# Substitutions in a minibinder against an Acetobacter cupin

The target is a Cupin 2 barrel domain protein from Acetobacter: MLHYNLEQVAATLSVLHLNQQTDDFASKSMTTLFAFGQHNIGMVRFEGSTPWEEHPHDEFLLVVEGQTTVVLKKDEEELTLVGKKGDVLFVPGGSWHRQETQGPVALLYITDKSGTQHTAKTPA

The starting design is an 84-residue minibinder: GIIVRVIYENEIVTFKVGDKVLVTLPLKAPDGSPKEKVFDVDLDDPPEFLKAINWEMAKYMGLNEEQLKKVLEAGKEVIEKLSQ

Computed backbone of the complex, before any changes:
């Protein structure tokens, strides 16, 4: 039987500083808690702008600490979602998405194993 | 930009462009369970390319620091080969 306090787990993670040129390894800022069916449940602590990602399956984010802004793009349409502590953010599969934070954020994430695409450029 | 495919299977990480294998890296499963992952990274900006690999491998593979260091060094080798 597994038990986690999400705030206590977040406190164990280093903050990954994504807007700086750094040798920080994301492994110090992420941890896998457990698998549930075809999904992995993990936590991450970071600040700044994430890579743009696109994957075919949905992703759930629960904000444990801080605030993040998720920018979603599909077919030249854009949606911005803001999550604060206690909020759930749902990222539909097939959308390109990126997060931008104001200070450190800690998230619980629920993701699928399927293929992912990344780009430095804002997707068209 | 150039699309680099990163494949983890059978305890080997492979970096490809099209059908051409550029770098391979033996990498044991960190928790003993079989792991398989495929993802593509657009190599337009080398720092962003490495950031995407760092993020993706840690998020989905649970690599420890030593393992992630090896993956990122392999990513740097890919950048070097593609800039020649």
């Amino acid at each position: 039987m597994l038990h986690y306090n999400l705030e206590q787990v977040a406190a164990t993670l280093s903050v990954l500083h994504l807007n700086q040129q750094t040798d920080d390894f994301a492994s110090k800022s992420m941890t896998t808690l457990f698998a549930f069916g075809q999904h992995n449940i993990g936590m991450v602590r970071f600040e700044g702008s994430t890579p743009w990602e696109e994957h075919p399956h949905d992703e759930f984010l629960l904000v444990v600490e801080g605030q993040t802004t998720v920018v979603l793009k599909k077919d030249e349409e854009e949606l911005t979602l803001v999550g604060k502590k206690g909020d759930v953010l749902f990222v539909p599969g097939g959308s390109w998405h990126r997060q931008e934070t104001q200070g450190p954020v800690a998230l619980l994430y629920i993701t699928d194993k399927s293929g992912t695409q990344h780009t430095a450029k804002t997707p068209a | 930009g150039i699309i680099v495919r990163v494949i983890y299977e059978n305890e080997i990480v492979t970096f490809k462009v099209g059908d051409k294998v550029l770098v391979t890296l033996p990498l044991k499963a960190p928790d003993g369970s079989p792991k398989e992952k495929v993802f593509d990274v657009d190599l337009d900006d080398p720092p962003e390319f490495l950031k995407a690999i760092n993020w993706e491998m840690a998020k989905y593979m649970g690599l420890n620091e030593e393992q992630l260091k090896k993956v990122l060094e392999a990513g740097k080798e890919v950048i070097e080969k593609l800039s020649q």

The site has three parts. Binder strand 4 pairs with the target segment around T116 and H118. Binder helix 1 places W55 in a largely hydrophobic pocket, with E56, K59 and Y60 nearby, in a region that includes target E53 and E59. Binder helix 2 lies against target residues F25 to K28.

All structures and changes in binding described here are computed, with none measured experimentally. Each round modifies the working design, meaning the best design so far, and is judged against it.

## Round 1: D40L and W55H

With D40L and W55H, predicted binding is greatly reduced. Binder D40, on strand 4, makes backbone hydrogen bonds with target T116 and H118. Binder W55 nestles among target L16, L18, M30, V44, F46, T50 and P51 and hydrogen-bonds to E53. The variant cannot be placed reliably on the target. The smaller, more polar histidine probably underfills the pocket, although D40L may also contribute.

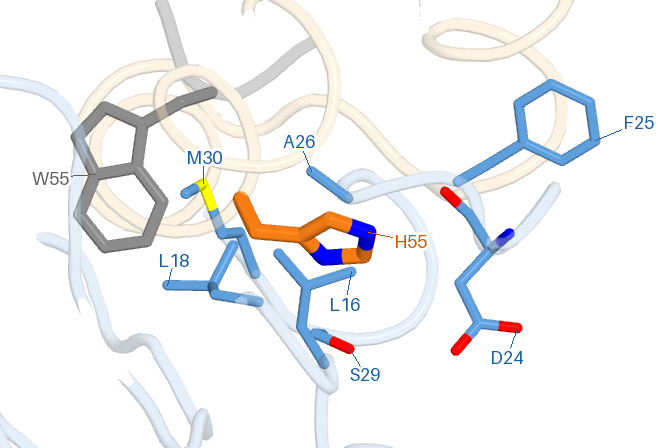
W55H is overlaid on the earlier pose near target L16, L18 and M30, with the old side chain gray, the new one orange and target residues blue. In every panel, a dashed line is a polar contact in that particular model; the text goes by what most predictions agree on, which may be fewer bonds.

## Round 2: A58V

A58V gives a much poorer predicted binder. The alanine, on helix 1, rests against target A26, and with valine no dependable binding arrangement emerges. The space may admit little more than a methyl group, and β-branched valine is also less suited to a helix.

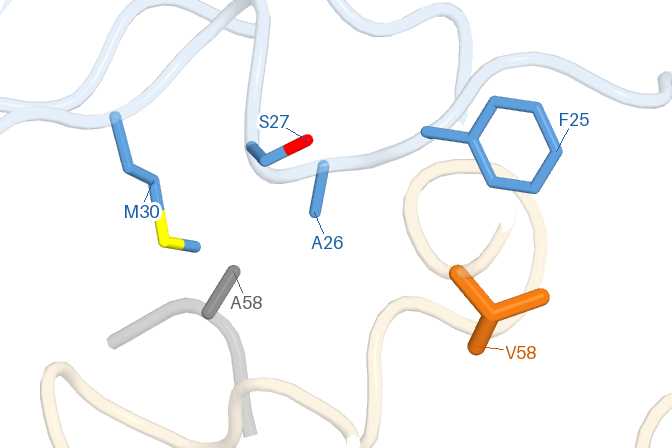
A58V is overlaid on the earlier pose beside target F25, A26, S27 and M30.

## Round 3: W55Y

W55Y lowers predicted affinity. Of tryptophan's pocket contacts, tyrosine retains only target M30, and the hydrogen bond to target E53 disappears. Binder K51 also loses its hydrogen bond to target S49, and binder A52 its contact with target P51. Aromatic character alone seems insufficient: the pocket appears to suit the breadth of the indole and the position of its NH.

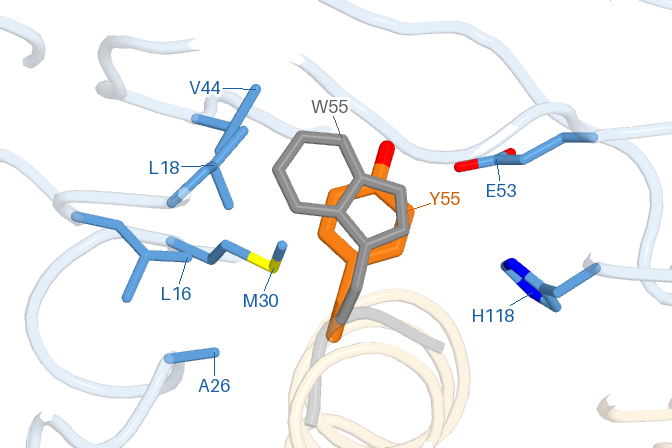
W55Y is shown among target L16, L18, M30, V44 and E53.

## Round 4: E65L and L68F

The predicted effect of E65L with L68F is strongly negative. On helix 2, binder E65 contacts target F25 and forms a salt bridge with target K28, while binder L68 covers target F25, A26 and S27. The variant's placement is uncertain. Removing the charge or crowding in a phenyl ring could each be responsible.

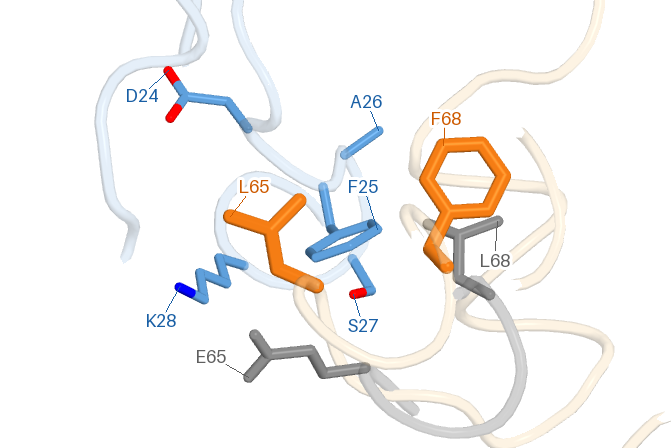
E65L and L68F are overlaid on the earlier pose along target D24 to K28.

## Round 5: K51T

Predicted affinity decreases sharply with K51T. The helix 1 lysine lies against target L18 and P51 and hydrogen-bonds to the backbone of S49. No trustworthy complex is obtained for threonine, which is probably too short to provide both the aliphatic contact and the distant hydrogen bond.

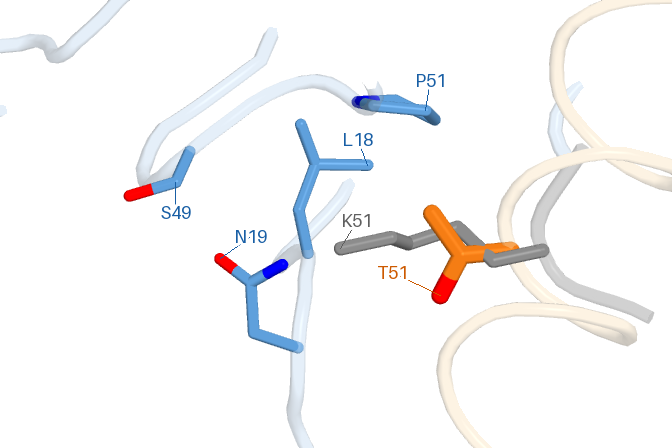
K51T is shown with target L18, N19, S49 and P51.

## Round 6: K59R and K69G

Combining K59R and K69G makes predicted affinity much lower. Like lysine, binder R59 contacts target M30 and Y109 and forms a salt bridge with target E59, but the backbone hydrogen bond to Y109 is lost. On helix 2, G69 only grazes target F25, which the lysine lay against.

Some contacts appear elsewhere, but binder E56 loses its hydrogen bond to target H118, and binder K20 approaches the similarly charged target K121. Glycine may uncover F25 and loosen the helix, though its effect cannot be separated from that of K59R.

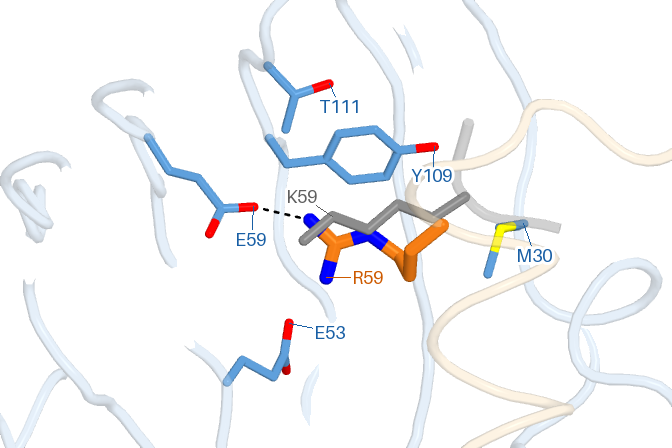
K59R is shown with target M30, E53, E59 and Y109.

## Round 7: F39K and N54M

F39K and N54M together severely reduce predicted binding. Binder F39, on strand 4, leans on target T116, and binder N54, on helix 1, hydrogen-bonds to the backbone of target D24 and A26. The variant has no well-defined position. A methionine side chain cannot donate such bonds, which is one plausible cause; the new charge on the strand is another.

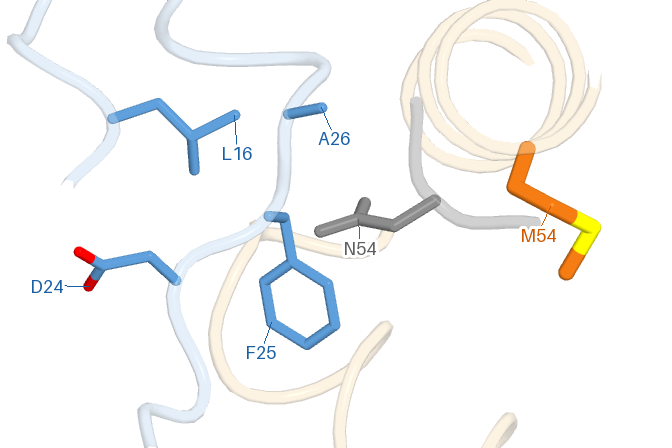
N54M is overlaid on the earlier pose near target L16, D24, F25 and A26.

## Round 8: F39L

F39L improves predicted binding. Leucine contacts target Q117, whereas phenylalanine met T116. Binder V38 and D40 gain backbone hydrogen bonds with target Q117, and V38 now touches target T116, although binder E56 loses its hydrogen bond to target H118. The smaller hydrophobic side chain may let the strands pair more favorably. F39L is carried forward into the working design.

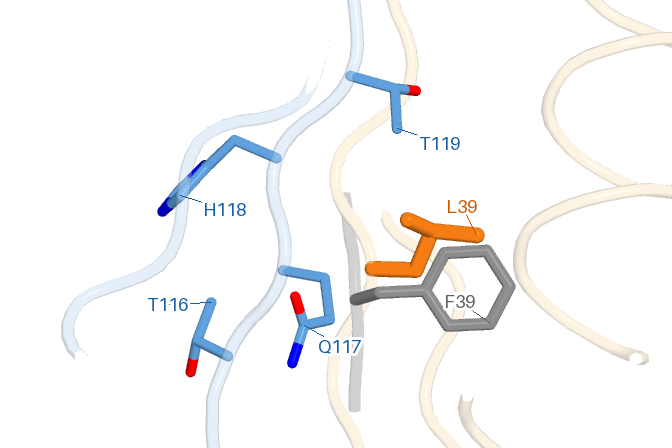
F39L is shown alongside target T116 to T119.

## Round 9: E56M

Predicted binding is essentially unchanged by E56M. The helix 1 glutamate touches target E53 and T119, bringing negative charges close together. Methionine keeps these contacts without the charge and adds target Q117, but binder Y60 loses a hydrogen bond to target E59. The gains and the loss may cancel. The working design retains E56.

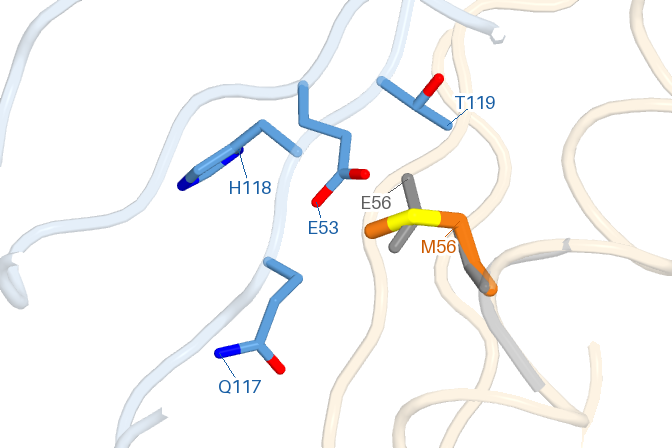
E56M is shown with target E53, Q117, H118 and T119.

## Round 10: L68P

L68P has a large negative predicted effect. Leucine spans target F25, A26 and S27, while proline reaches only F25. The binder moves on the target, and strand 4 loses contacts with target T116, Q117 and H118. Proline lacks a backbone NH and probably distorts helix 2, with consequences across the interface.

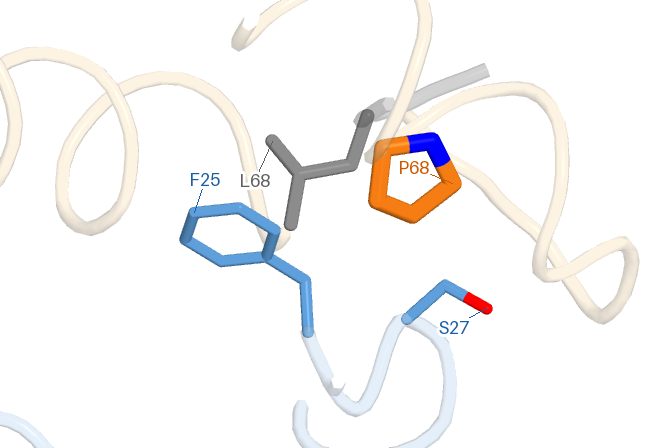
L68P is shown near target F25 and S27, with the earlier binder overlaid on the variant's pose.

## Round 11: Y60K and E65H

The variant carrying Y60K and E65H is a far poorer predicted binder. In the working design, binder Y60 hydrogen-bonds to target E53, H55 and E59 and rests against T111 and Q117. Binder E65 contacts target F25 and pairs with target K28. The new complex is too uncertain to interpret. Although lysine might complement the acidic residues, losing the tyrosine ring, the salt bridge or both may outweigh that.

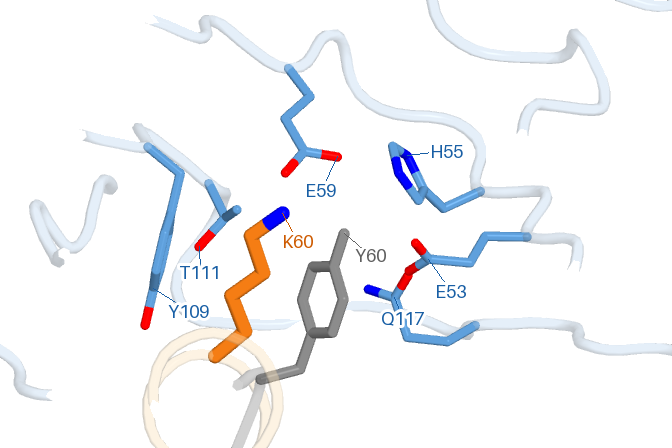
Y60K is overlaid on the earlier pose among target E53, H55, E59, T111 and Q117.

## Round 12: N54K

With N54K, predicted affinity is far lower. Asparagine's hydrogen bonds to the backbone of target D24 and A26 give way to a lysine bond to the backbone of target T22 and contact with L16. Binder K59 gains a backbone hydrogen bond to target Y109, but binder K51 loses its bond to target L18, and binder Y60 those to target E53 and H55. The short amide seems to seat helix 1 in a way that lysine cannot.

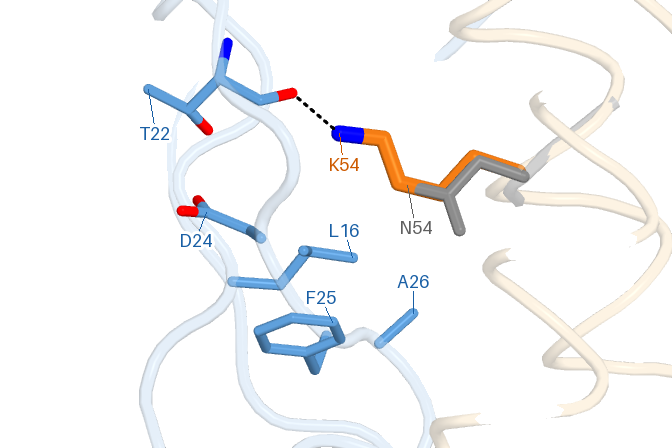
N54K is shown with target L16, T22, D24 and A26.

## Round 13: D45I

D45I greatly decreases predicted affinity. This binder loop aspartate forms a salt bridge with target K121, and the variant cannot be positioned with confidence. Isoleucine removes the charge and may alter the loop before helix 1, but the lost contact alone does not clearly explain so large an effect.

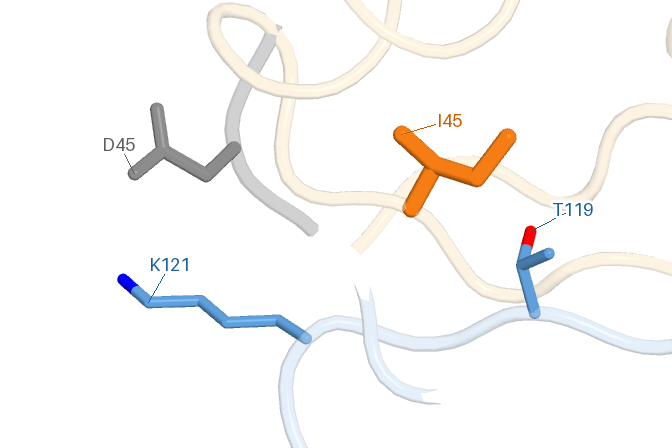
D45I is overlaid on the earlier pose near target T119 and K121.

## Round 14: G62Q and K69R

Predicted affinity increases with G62Q and K69R. Binder G62, in the loop between the helices, has no consistent target partner, whereas glutamine touches target T32 and hydrogen-bonds to it. Binder R69 lies against target F25 as lysine did, and binder Y60 loses its hydrogen bond to target H55. The new T32 contact is a plausible source of the gain, but neither substitution is tested alone. Both join F39L in the working design.

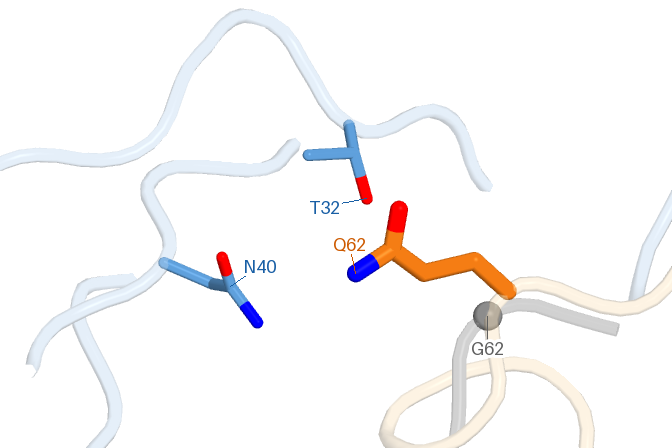
G62Q is shown with target T32 and N40.

## Round 15: L68A

L68A reduces predicted binding. Alanine keeps contact with target F25 but no longer reaches A26 or S27. Gains elsewhere, including a salt bridge from binder K59 to target E53, do not compensate. Because alanine suits helices well, the result suggests that leucine's bulk itself matters here.

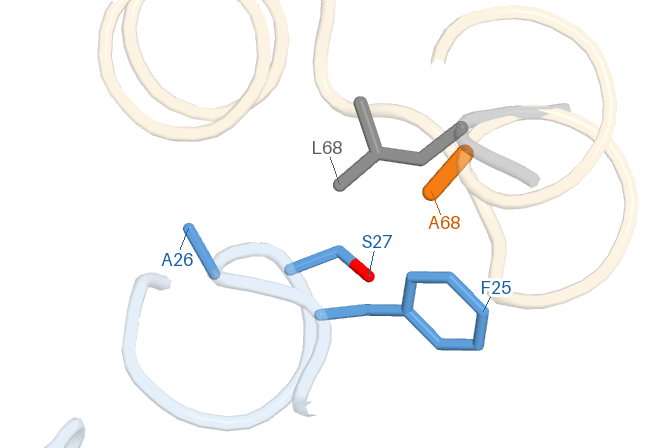
L68A is shown beside target F25, A26 and S27.

## Round 16: Y60Q

For Y60Q, the predicted effect is strongly negative. The binder tyrosine sits against target T111 and Q117, and no reliable binding mode is found with glutamine. Since glutamine can still form hydrogen bonds, the missing feature is probably the ring's size and shape, which also fits the variant containing Y60K.

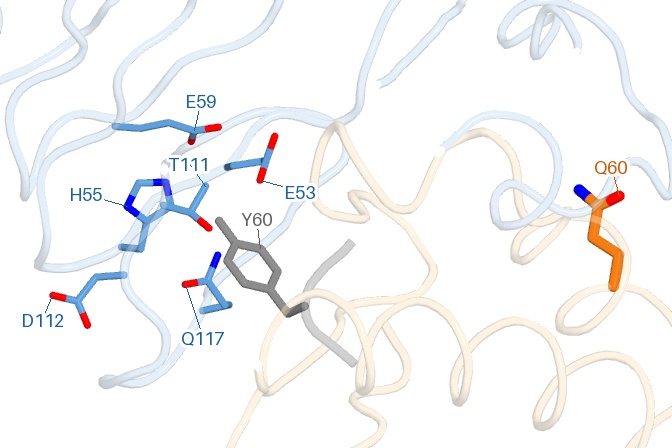
Y60Q is overlaid on the earlier pose near target E53, E59, T111 and Q117.

## Round 17: L39A

L39A yields a poorer predicted binder. Leucine rests on target Q117, while alanine makes no persistent contact with the target. A methyl group appears too small to support the strand pairing as leucine does, and L39 stays.

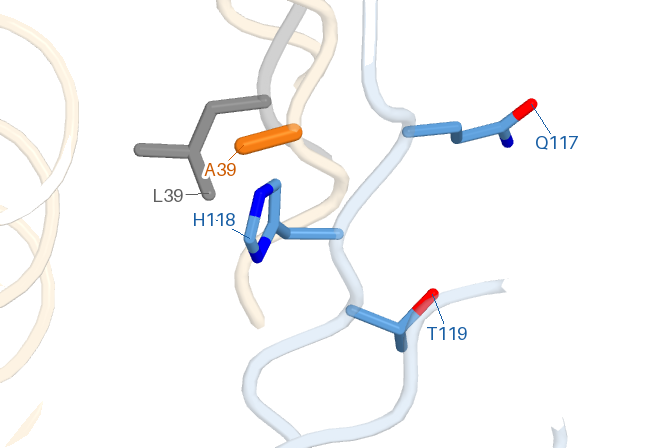
L39A is shown with target Q117, H118 and T119.

## The resulting design

The best design overall carries F39L, G62Q and K69R and is a far better predicted binder than the starting design: GIIVRVIYENEIVTFKVGDKVLVTLPLKAPDGSPKEKVLDVDLDDPPEFLKAINWEMAKYMQLNEEQLRKVLEAGKEVIEKLSQ

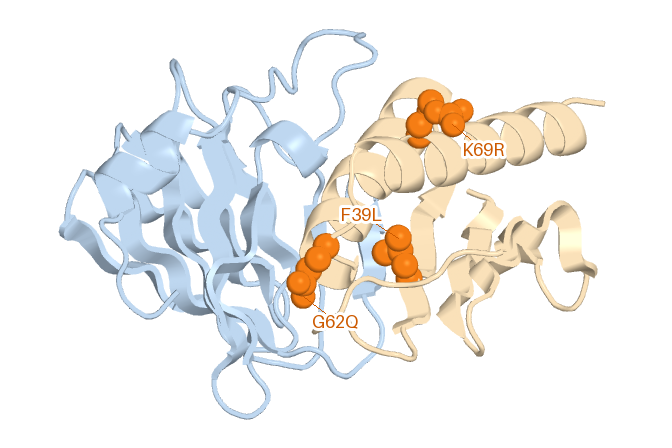
The whole final complex is shown with the target pale blue, the binder pale orange and side chains that differ from the start as orange spheres.

## What the predictions favor against this target

The modelled interface centers on binder helix 1. The predictions favor tryptophan at 55, filling the hydrophobic pocket and hydrogen-bonding to target E53, and tyrosine at 60 against target T111 and Q117. Around these, they favor a long lysine at 51 and a short asparagine at 54, both bonding to target backbone, and a small alanine at 58 opposite target A26. Binder K59 pairs with target E59, though its contribution is not isolated, and binder position 56 accepts either glutamate or methionine.

On one flank, the predictions favor backbone pairing of strand 4 with the target segment around Q117, with leucine at binder position 39 preferred to phenylalanine or alanine. Aspartate is preferred to isoleucine at 45 in the following loop. On the other flank, they favor leucine at binder position 68 over target F25 to S27, and the combination of binder Q62 and R69, which meet target T32 and F25 respectively.

Within the binder, the predictions argue against shrinking the aromatic residues, placing β-branched side chains at 51 or 58, lengthening the side chain at 54, and introducing proline or alanine at 68. The favored changes adjust the edges of the interface while leaving the side chains of helix 1 intact.